Target, a MarR family protein from Pseudoruegeria (possibly a single domain): MTDEIKIDPPLNTIRGLVQDVVEHMDTLAQQIRDKEGSMAVRPSDIRTLQHIVRRPRTLNDLSEAQGISRQAAHSSVQRLLEKGLIEFDFVEGSKRDKVARMSKLGHELRTKHSRSFMAAEERIAEIIGREKLEDLRATLEKIAREF

Starting antibody Fv: VH: EVKLHQSGAELVNPGASVKISCKAPGYADTNGVIEWVKQRPGHGLEWIGEIDLDDGESNYNEKFKDKATFTADTSSNTAYMQLSSLTSDDSAVYYCAKDLREYWGQGTTVTVSS VL: DIELTQSPSSMYASLGERVTITCKASQDVLNLLNWFQQKPGKSPKTLIYHADKLADGVPSRFSGSGSGQDYSLIISSLEFEDMGIYYCLQTYSWPFTFGGGTKLELK

Here is the predicted structure of the unmutated complex.
């Protein structure tokens, strides 16, 4: 009797495929931003900004939302603050609770970055067609909403 | 006084590679970005690229993309830059710096002989 | 790539004089501009970061000003130890770029 039955997982898991596609999209978007001379913002700091754009957040919120250490969240927020992309404000009625919110410059940067990601989506549409891209969008939205 | 400590001078043959180290000494906040800069006499300063010691992400100046490779050992707070396929144009002083505003290394002179 | 043009490329000044060195960027760098001093045979030393913030341990006779594309480094009263080469650097956009330098010599 064999002591084991080997079941090799598929090399093309959904998780792995999604990671590959994200990497390609990020690479193309960064090439576009570099060609345009856009402000240099590290990918980790872009992720922090994307959480802040959804709503103002405390440092603890950012640490938890991204699954990163408090020190990493603090460092990311400090870099963004020094570039003028976010602002701290006190929660009304509190002198201890601070939230990071997007500045006007932060919104402008996000708009430029969104256009570069739209170009990456156009590349996907070239590969699979517009109809399938929009089906994929709807499917991903349902999964994210209900997971 | 906190300064970055770089490895010593290198005399190397054309076509060879060299690896330069950059370490923050003792008690220092070394989490963050290490930048690499090239200086040749009469050519000013050139940014080669950077590496984030927190996650290992690198950004390279396109001019140096095929010349330089960055790595890091986060357990020792040490960044490395490897220069490959050396030519006389690579003879220079190379600096590391933290965030290009806090402190600089002492420089590493690389001399490519004929 | 963002070009930084420093002026003057070299200058002579006397002890006690007010010295102004300028750096013009080819586009708005939103105050993400640093100033460095380098003495012969030494590594660069940061003086000013983000246009107008004085780095730790730098004498208060150094200051920075400017916005948009136009920036200045000011030494209010020149001292002997201020001789050397001064560089500006933009950290707004990759690749980061340096100015050509300004050599400051004692008259």
């Amino acid at each position: 009797m064999t002591d084991e039955i080997k079941i090799d997982p598929p090399l093309n898991t959904i998780r792995g495929l999604v990671q590959d596609v994200v990497e390609h999209m990020d690479t193309l978007a960064q090439q576009i931003r570099d060609k345009e001379g856009s402000m240099a913002v590290r990918p980790s700091d872009i992720r922090t900004l994307q959480h802040i754009v959804r709503r103002p957040r405390t440092l603890n919120d950012l640490s938890e939302a991204q699954g990163i250490s408090r020190q990493a969240a603090h460092s990311s927020v400090q870099r963004l603050l020094e570039k003028g992309l976010i602002e701290f404000d006190f929660v009304e009625g509190s002198k201890r609770d601070k939230v990071a919110r997007m500045s006007k410059l932060g919104h402008e940067l996000r708009t430029k970055h969104s256009r570069s990601f739209m170009a990456a989506e156009e590349r996907i549409a070239e590969i699979i067609g517009r109809e399938k891209l929009e089906d994929l969008r709807a499917t991903l939205e349902k999964i994210a909403r209900e997971f | 006084e906190v300064k970055l400590h770089q490895s010593g001078a290198e005399l190397v043959n054309p076509g060879a590679s060299v690896k330069i180290s950059c370490k923050a000494p003792g008690y220092a906040d070394t989490n963050g970005v290490i930048e690499w800069v090239k200086q040749r006499p009469g050519h000013g300063l050139e940014w080669i690229g950077e590496i984030d010691l927190d996650d290992g992400e690198s950004n390279y100046n396109e001019k140096f993309k095929d010349k330089a490779t960055f790595t890091a050992d986060t357990s020792s707070n040490t960044a490395y830059m490897q220069l490959s396929s050396l030519t006389s144009d690579d003879s220079a002083v190379y600096y590391c710096a933290k965030d290009l505003r806090e402190y600089w290394g002492q420089g590493t002179t690389v001399t490519v002989s004929s | 790539d963002i070009e930084l043009t420093q002026s003057p490329s070299s200058m002579y000044a006397s002890l006690g004089e007010r010295v102004t060195i300028t750096c013009k960027a080819s586009q708005d760098v939103l105050n993400l501009l640093n100033w460095f001093q380098q003495k012969p045979g030494k590594s660069p030393k940061t003086l000013i970061y983000h246009a107008d913030k004085l780095a730790d341990g730098v004498p208060s006779r150094f200051s920075g000003s400017g916005s948009g594309q136009d920036y200045s480094l000011i030494i209010s009263s020149l001292e002997f130890e201020d001789m050397g080469i001064y560089y500006c650097l933009q950290t707004y956009s990759w690749p980061f770029t340096f100015g050509g330098g300004t050599k400051l010599e004692l008259k």

The site comprised a target loop, Gly37 to Arg42, and helical residues including Ser44, Arg47, Gln71, Ser75, Arg79, Glu82 and Lys83. Binder residues carry HC (heavy chain) or LC (light chain) and are numbered sequentially along each chain; unprefixed residues belong to the target. All structures and binding changes here were computed, and none was measured.

At the start, HC Glu50 formed a salt bridge with Arg42, and HC Arg101 with Glu82. LC Tyr92, LC Ser93 and LC Trp94 lay along the target loop. Each round modified the parent, the best design up to that point.

## Round 1

HC Leu100Phe left predicted affinity about the same. Neither side chain at this CDR-H3 position engaged the target consistently, and LC Ser93 lost its hydrogen bond to the Gly37 backbone. The parent was retained.

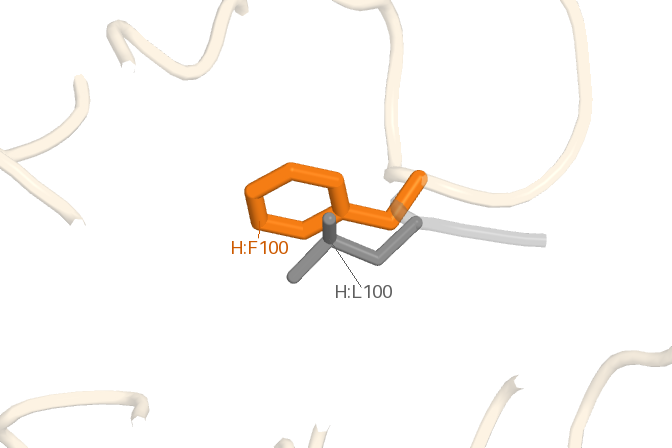
HC Leu100Phe, with the old side chain gray and the new one orange; target residues, blue in other close-ups, are too distant to appear. Only one of the repeated predictions is pictured each time, with dashes for its possible hydrogen bonds; the text goes by what most predictions agree on, which may be fewer bonds.

## Round 2

With HC Thr30Gly, HC Asp52Glu and HC Asp54Leu, predicted affinity was higher. In CDR-H2, HC Asp52 had only grazed Arg42; the longer glutamate formed a salt bridge with Arg79 and a hydrogen bond with Ser75. HC Leu54 settled against Gln71, where aspartate had made no lasting contact, and HC Gly30 brushed His74 and Gln78. Better reach plausibly helped, though the binder also repositioned and no substitution was isolated. This became the parent.

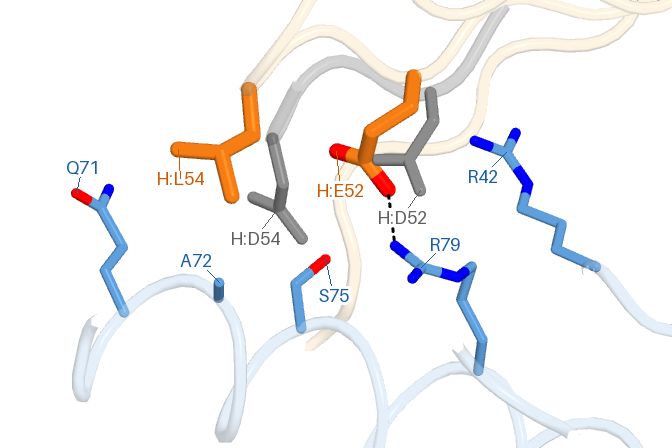
HC Asp52Glu and HC Asp54Leu near Arg42, Gln71, Ser75 and Arg79, with the old binder overlaid on the new pose.

## Round 3

HC Gly30Thr, HC Leu100Phe and LC Leu30Phe came out behind in the prediction. HC Thr30 gave up glycine's light contacts, and HC Phe100 again found no partner. LC Phe30 rested against Leu105 and Leu109, more hydrophobic contact than leucine had made, so the contacts did not readily explain the decline.

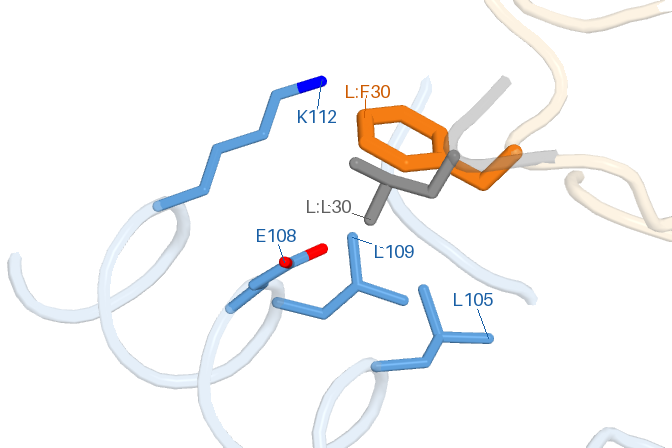
LC Leu30Phe beside Leu105 and Leu109.

## Round 4

HC Gly32Asn alone raised predicted affinity and was carried forward. Glycine at this CDR-H1 position had merely skimmed Ser75, whereas asparagine hydrogen-bonded to it. The HC Gly30 backbone also bonded to Ser75, while HC Glu52 let go of it and leaned against Arg42. A small amide apparently suited the exposed serine hydroxyl.

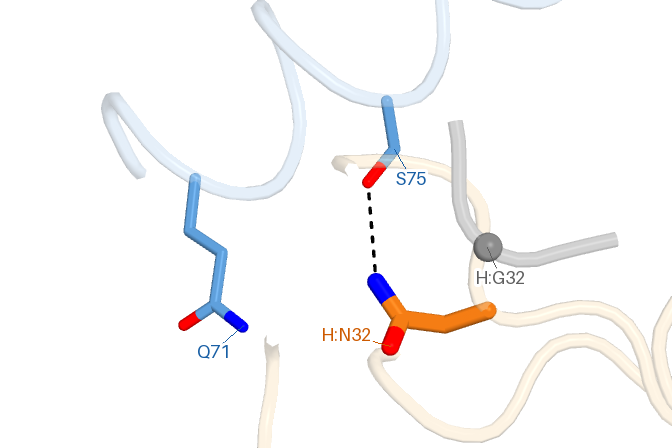
HC Gly32Asn with Gln71 and Ser75.

## Round 5

Predicted affinity was far lower with HC Arg101Leu, LC Leu32Tyr and LC Trp94Arg. No reliable complex emerged, so only the old contacts could be read. HC Arg101 had paired with Glu82, LC Leu32 had grazed Met39 and Glu82, and LC Trp94 had covered Gln30, Ala40, Val41 and Arg42. Removing a salt bridge and placing a positive charge near Arg42 were both plausible costs.

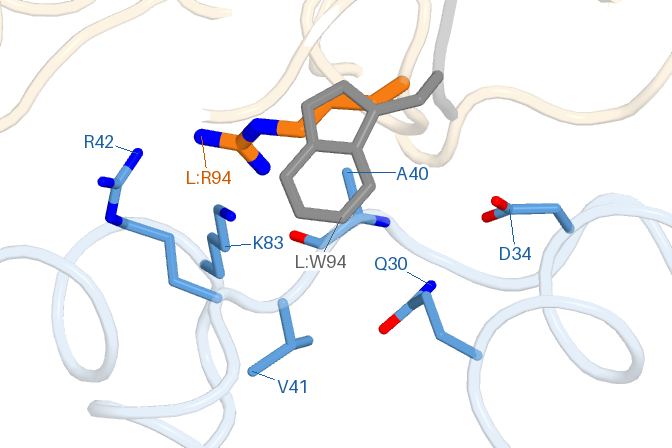
LC Trp94Arg overlaid on the parent's pose, near Gln30, Ala40, Val41 and Arg42.

## Round 6

The variant with HC Asn31Ser, LC Leu30Lys and LC Phe96Tyr fell behind in the prediction. HC Ser31 kept the contact with Arg79, and LC Lys30 that with Leu105. LC Tyr96 sat more loosely on Ala40 than phenylalanine had, and the HC Gly30 backbone lost its bond to Ser75. These modest changes identified no single cause.

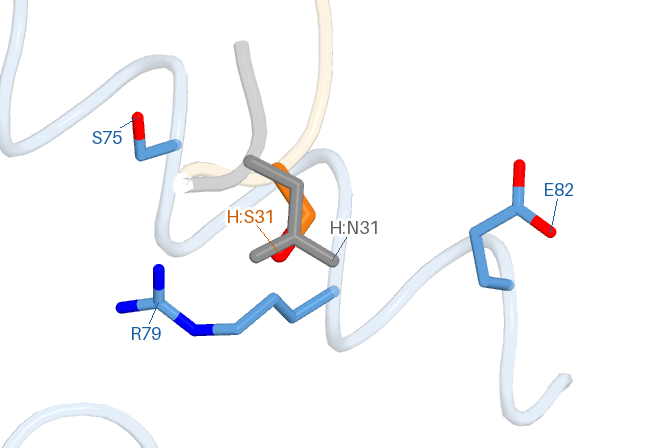
HC Asn31Ser among Ser75, Arg79 and Glu82.

## Round 7

HC Tyr27Leu, HC Leu54Thr, LC Gln27Met and LC Tyr92Val came out far behind in the prediction, with no trustworthy binding geometry. In the parent, HC Tyr27 and HC Leu54 had both lain against Gln71, and LC Gln27 had brushed Gly37. LC Tyr92 had covered Ser38 and Met39 while bonding backbone to backbone with Ala40. Shrinking side chains on both flanks of the site may have removed too much support.

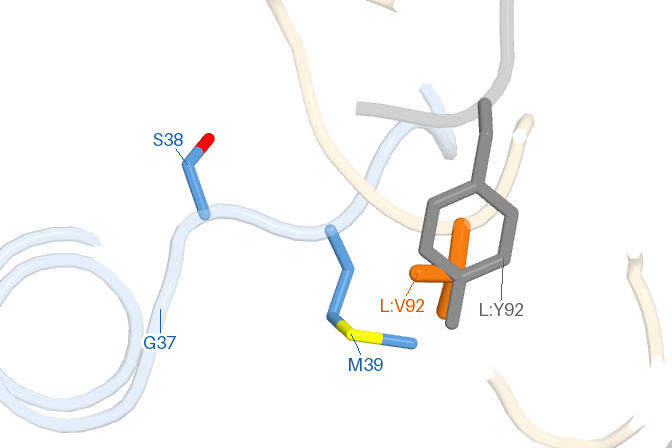
LC Tyr92Val beside Gly37, Ser38 and Met39.

## Round 8

Combining HC Asn31Ser, HC Val33Thr, HC Arg101Lys and LC Phe96Tyr lowered predicted affinity. HC Lys101 preserved the salt bridge with Glu82 and LC Tyr96 hydrogen-bonded to Lys83, but HC Ser31 loosened its hold on Arg79 and HC Thr33 only grazed it. The binder moved, losing the Ser75 hydrogen bonds and the HC Glu50 bridge to Arg42. Those losses probably outweighed a new bridge from HC Asp55 to Arg42.

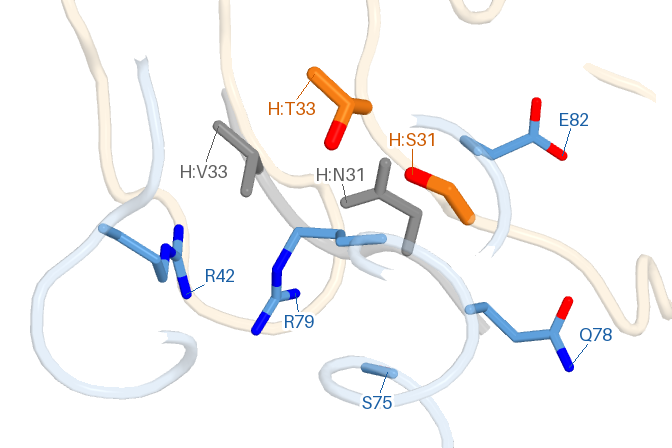
HC Asn31Ser and HC Val33Thr near Arg42, Ser75, Arg79 and Glu82.

## Round 9

HC Ala28Thr, LC Leu30Asn, LC Leu33Phe and LC Phe96Tyr came out ahead in the prediction, giving a new parent. HC position 28 and LC position 33 stayed clear of the target. LC Asn30 traded leucine's firm contact with Leu105 for light ones with Met39, Lys83 and Leu105, and LC Tyr96 eased off Ala40 and brushed Lys83. The contacts left the gain unexplained.

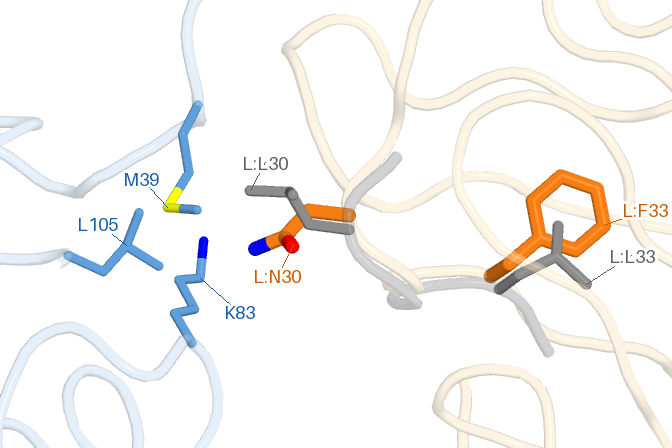
LC Leu30Asn and LC Leu33Phe with Met39, Lys83 and Leu105.

## Round 10

For HC Gly30Leu, HC Ile51Thr and LC Tyr92Trp, predicted affinity was lower. LC Trp92 kept tyrosine's contacts and added a hydrogen bond to the Gly37 backbone, while HC position 51 remained marginal to Arg42. HC Leu30 lost the backbone bond to Ser75, although HC Glu52 gained a bond there. Glycine's flexibility may have let CDR-H1 approach this helix more closely.

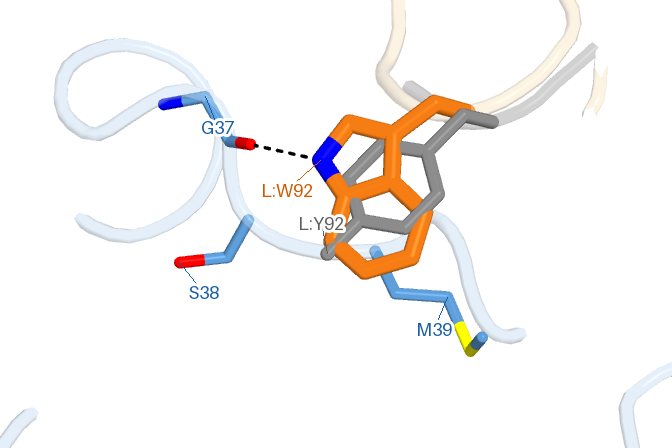
LC Tyr92Trp along Gly37, Ser38 and Met39.

## Round 11

The prediction put HC Asp29Gly, HC Gly30Phe and HC Leu54Glu behind the parent. HC Gly29 kept little of aspartate's contact with His74, HC Phe30 lost the backbone bond to Ser75, and HC Asn31 no longer bonded to Arg79. HC Glu54 stayed on Ala72 and hydrogen-bonded to Ser69 but left Gln71. The new bond seemingly could not offset a looser fit along the helix.

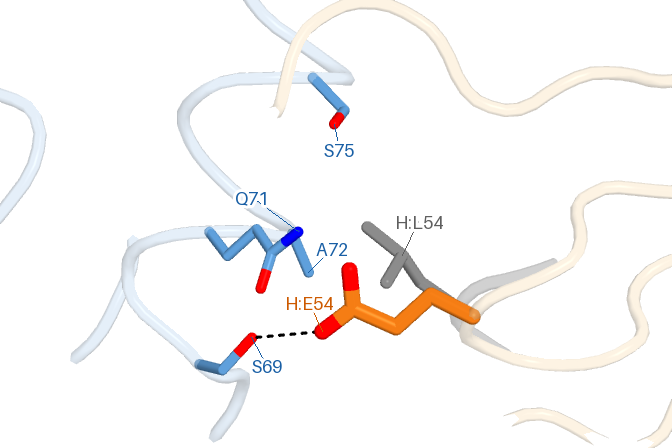
HC Leu54Glu near Ser69, Gln71 and Ala72.

## Round 12

HC Asp29Tyr, HC Glu57Asp, HC Arg101Asn and LC His50Tyr gave lower predicted affinity. HC Glu57 had bridged Arg42 and Arg47, lain against Pro43 and bonded to Ser44; the shorter aspartate held only Arg42. HC Asn101 lost the salt bridge with Glu82, LC Tyr50 touched Glu82 more lightly than histidine had, and HC Tyr29 left His74. Lost charge pairing was a likely contributor, despite new hydrogen bonds to Ser75 and Glu82.

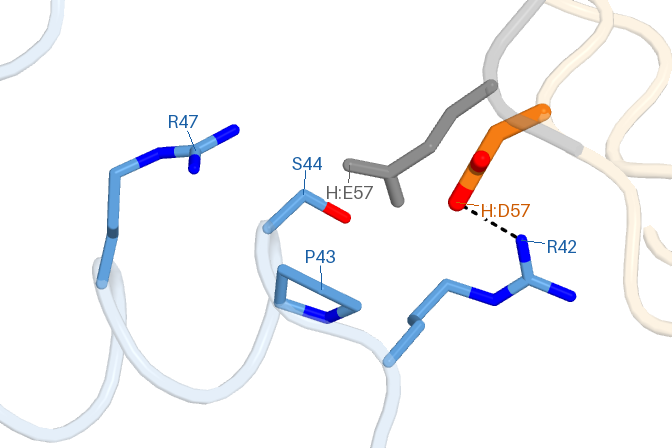
HC Glu57Asp with Arg42, Pro43, Ser44 and Arg47.

## Round 13

Predicted affinity was higher after HC Asp55Asn, HC Ser58Ala and HC Glu102Tyr, and all were kept. HC Asn55 hydrogen-bonded to Ser44, which aspartate had only skimmed; an amide can donate as well as accept such bonds. HC position 58 still grazed Arg42, and HC position 102 stayed out of contact. HC Asn31 rearranged to engage Arg79 through a backbone bond and to reach Glu82, while HC Gly30 lost its Ser75 bond. The new polar contacts may together have accounted for the gain.

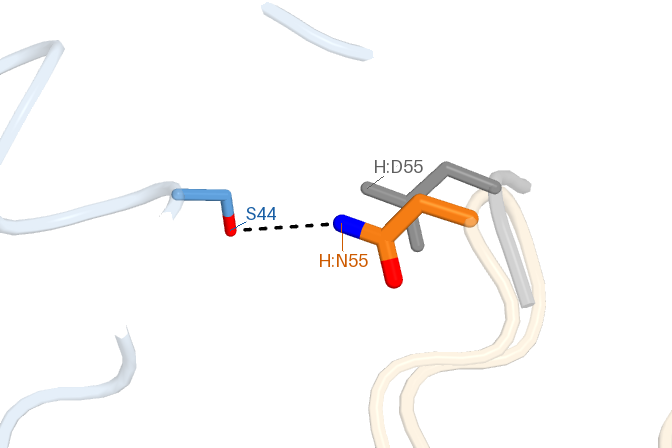
HC Asp55Asn beside Ser44.

## Round 14

HC Tyr27Leu, HC Gly30His, HC Glu52Asp and LC Tyr92Phe trailed the parent in the prediction. LC Phe92 preserved the loop contacts. HC Asp52 still bridged Arg79 but no longer nestled against it or Arg42. HC Leu27 and HC His30 gave up light contacts with Gln71 and Gln78, respectively, and HC Asn31 lost its bonds to Arg79 and Glu82. The heavy chain thus seemed the likelier source of the decline, even though HC Arg101 regained its bridge to Glu82.

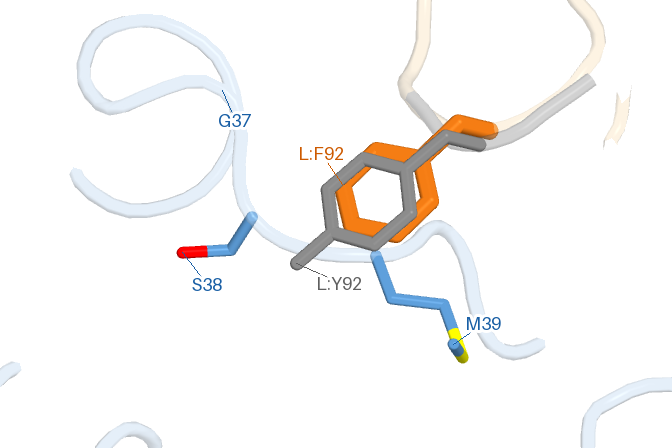
LC Tyr92Phe against Gly37, Ser38 and Met39.

## Round 15

With HC Glu52Lys, LC Leu32Gly and LC Tyr92Arg, predicted affinity was far lower, and the binder could not be placed with confidence. Lysine reversed the charge facing Arg42 and Arg79, probably turning attraction into repulsion. Glycine removed the side chain that had rested on Lys83, and arginine replaced the ring on Met39. Any of these could have contributed.

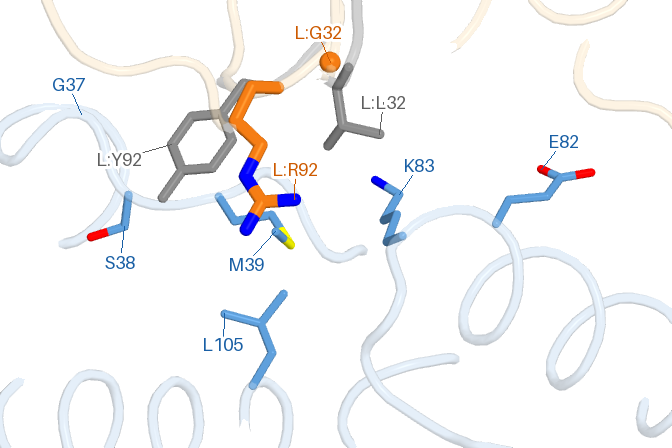
LC Tyr92Arg and LC Leu32Gly overlaid on the parent's pose, near Met39, Glu82 and Lys83.

## The resulting design

The best design came from round 13 and carried the substitutions of rounds 2, 4, 9 and 13. Its predicted affinity was far higher than at the start, with a confidently modelled interface.

Final sequence: VH: EVKLHQSGAELVNPGASVKISCKAPGYTDGNNVIEWVKQRPGHGLEWIGEIELLNGEANYNEKFKDKATFTADTSSNTAYMQLSSLTSDDSAVYYCAKDLRYYWGQGTTVTVSS VL: DIELTQSPSSMYASLGERVTITCKASQDVNNLFNWFQQKPGKSPKTLIYHADKLADGVPSRFSGSGSGQDYSLIISSLEFEDMGIYYCLQTYSWPYTFGGGTKLELK

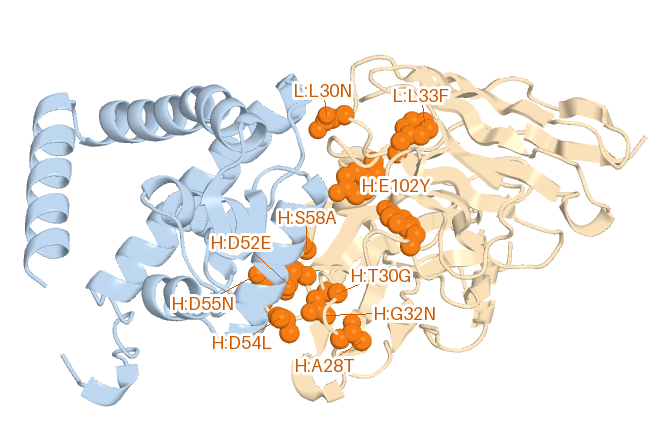
The final complex, target pale blue and binder pale orange, with side chains changed from the start shown as orange spheres.

The predictions favored acidic side chains facing the target's arginines: HC Glu50 at Arg42, HC Glu52 at Arg79, and HC Glu57 spanning Arg42 and Arg47, with glutamate's length apparently useful at the latter two positions. Asparagines suited the polar surface, with HC Asn31 at Arg79 and Glu82, HC Asn32 at Ser75 and HC Asn55 at Ser44. Of these, only HC Asn32 was tested alone.

The favored packing came from HC Leu54 on Gln71 and Ala72, LC Leu32 on Lys83, and the aromatic LC Tyr92 and LC Trp94 along the target loop. Substitutions to avoid, as inferred from combined changes, were positive charges near Arg42 or Arg79, shortened glutamates, loss of those aromatic rings, and anything larger than glycine at HC position 30.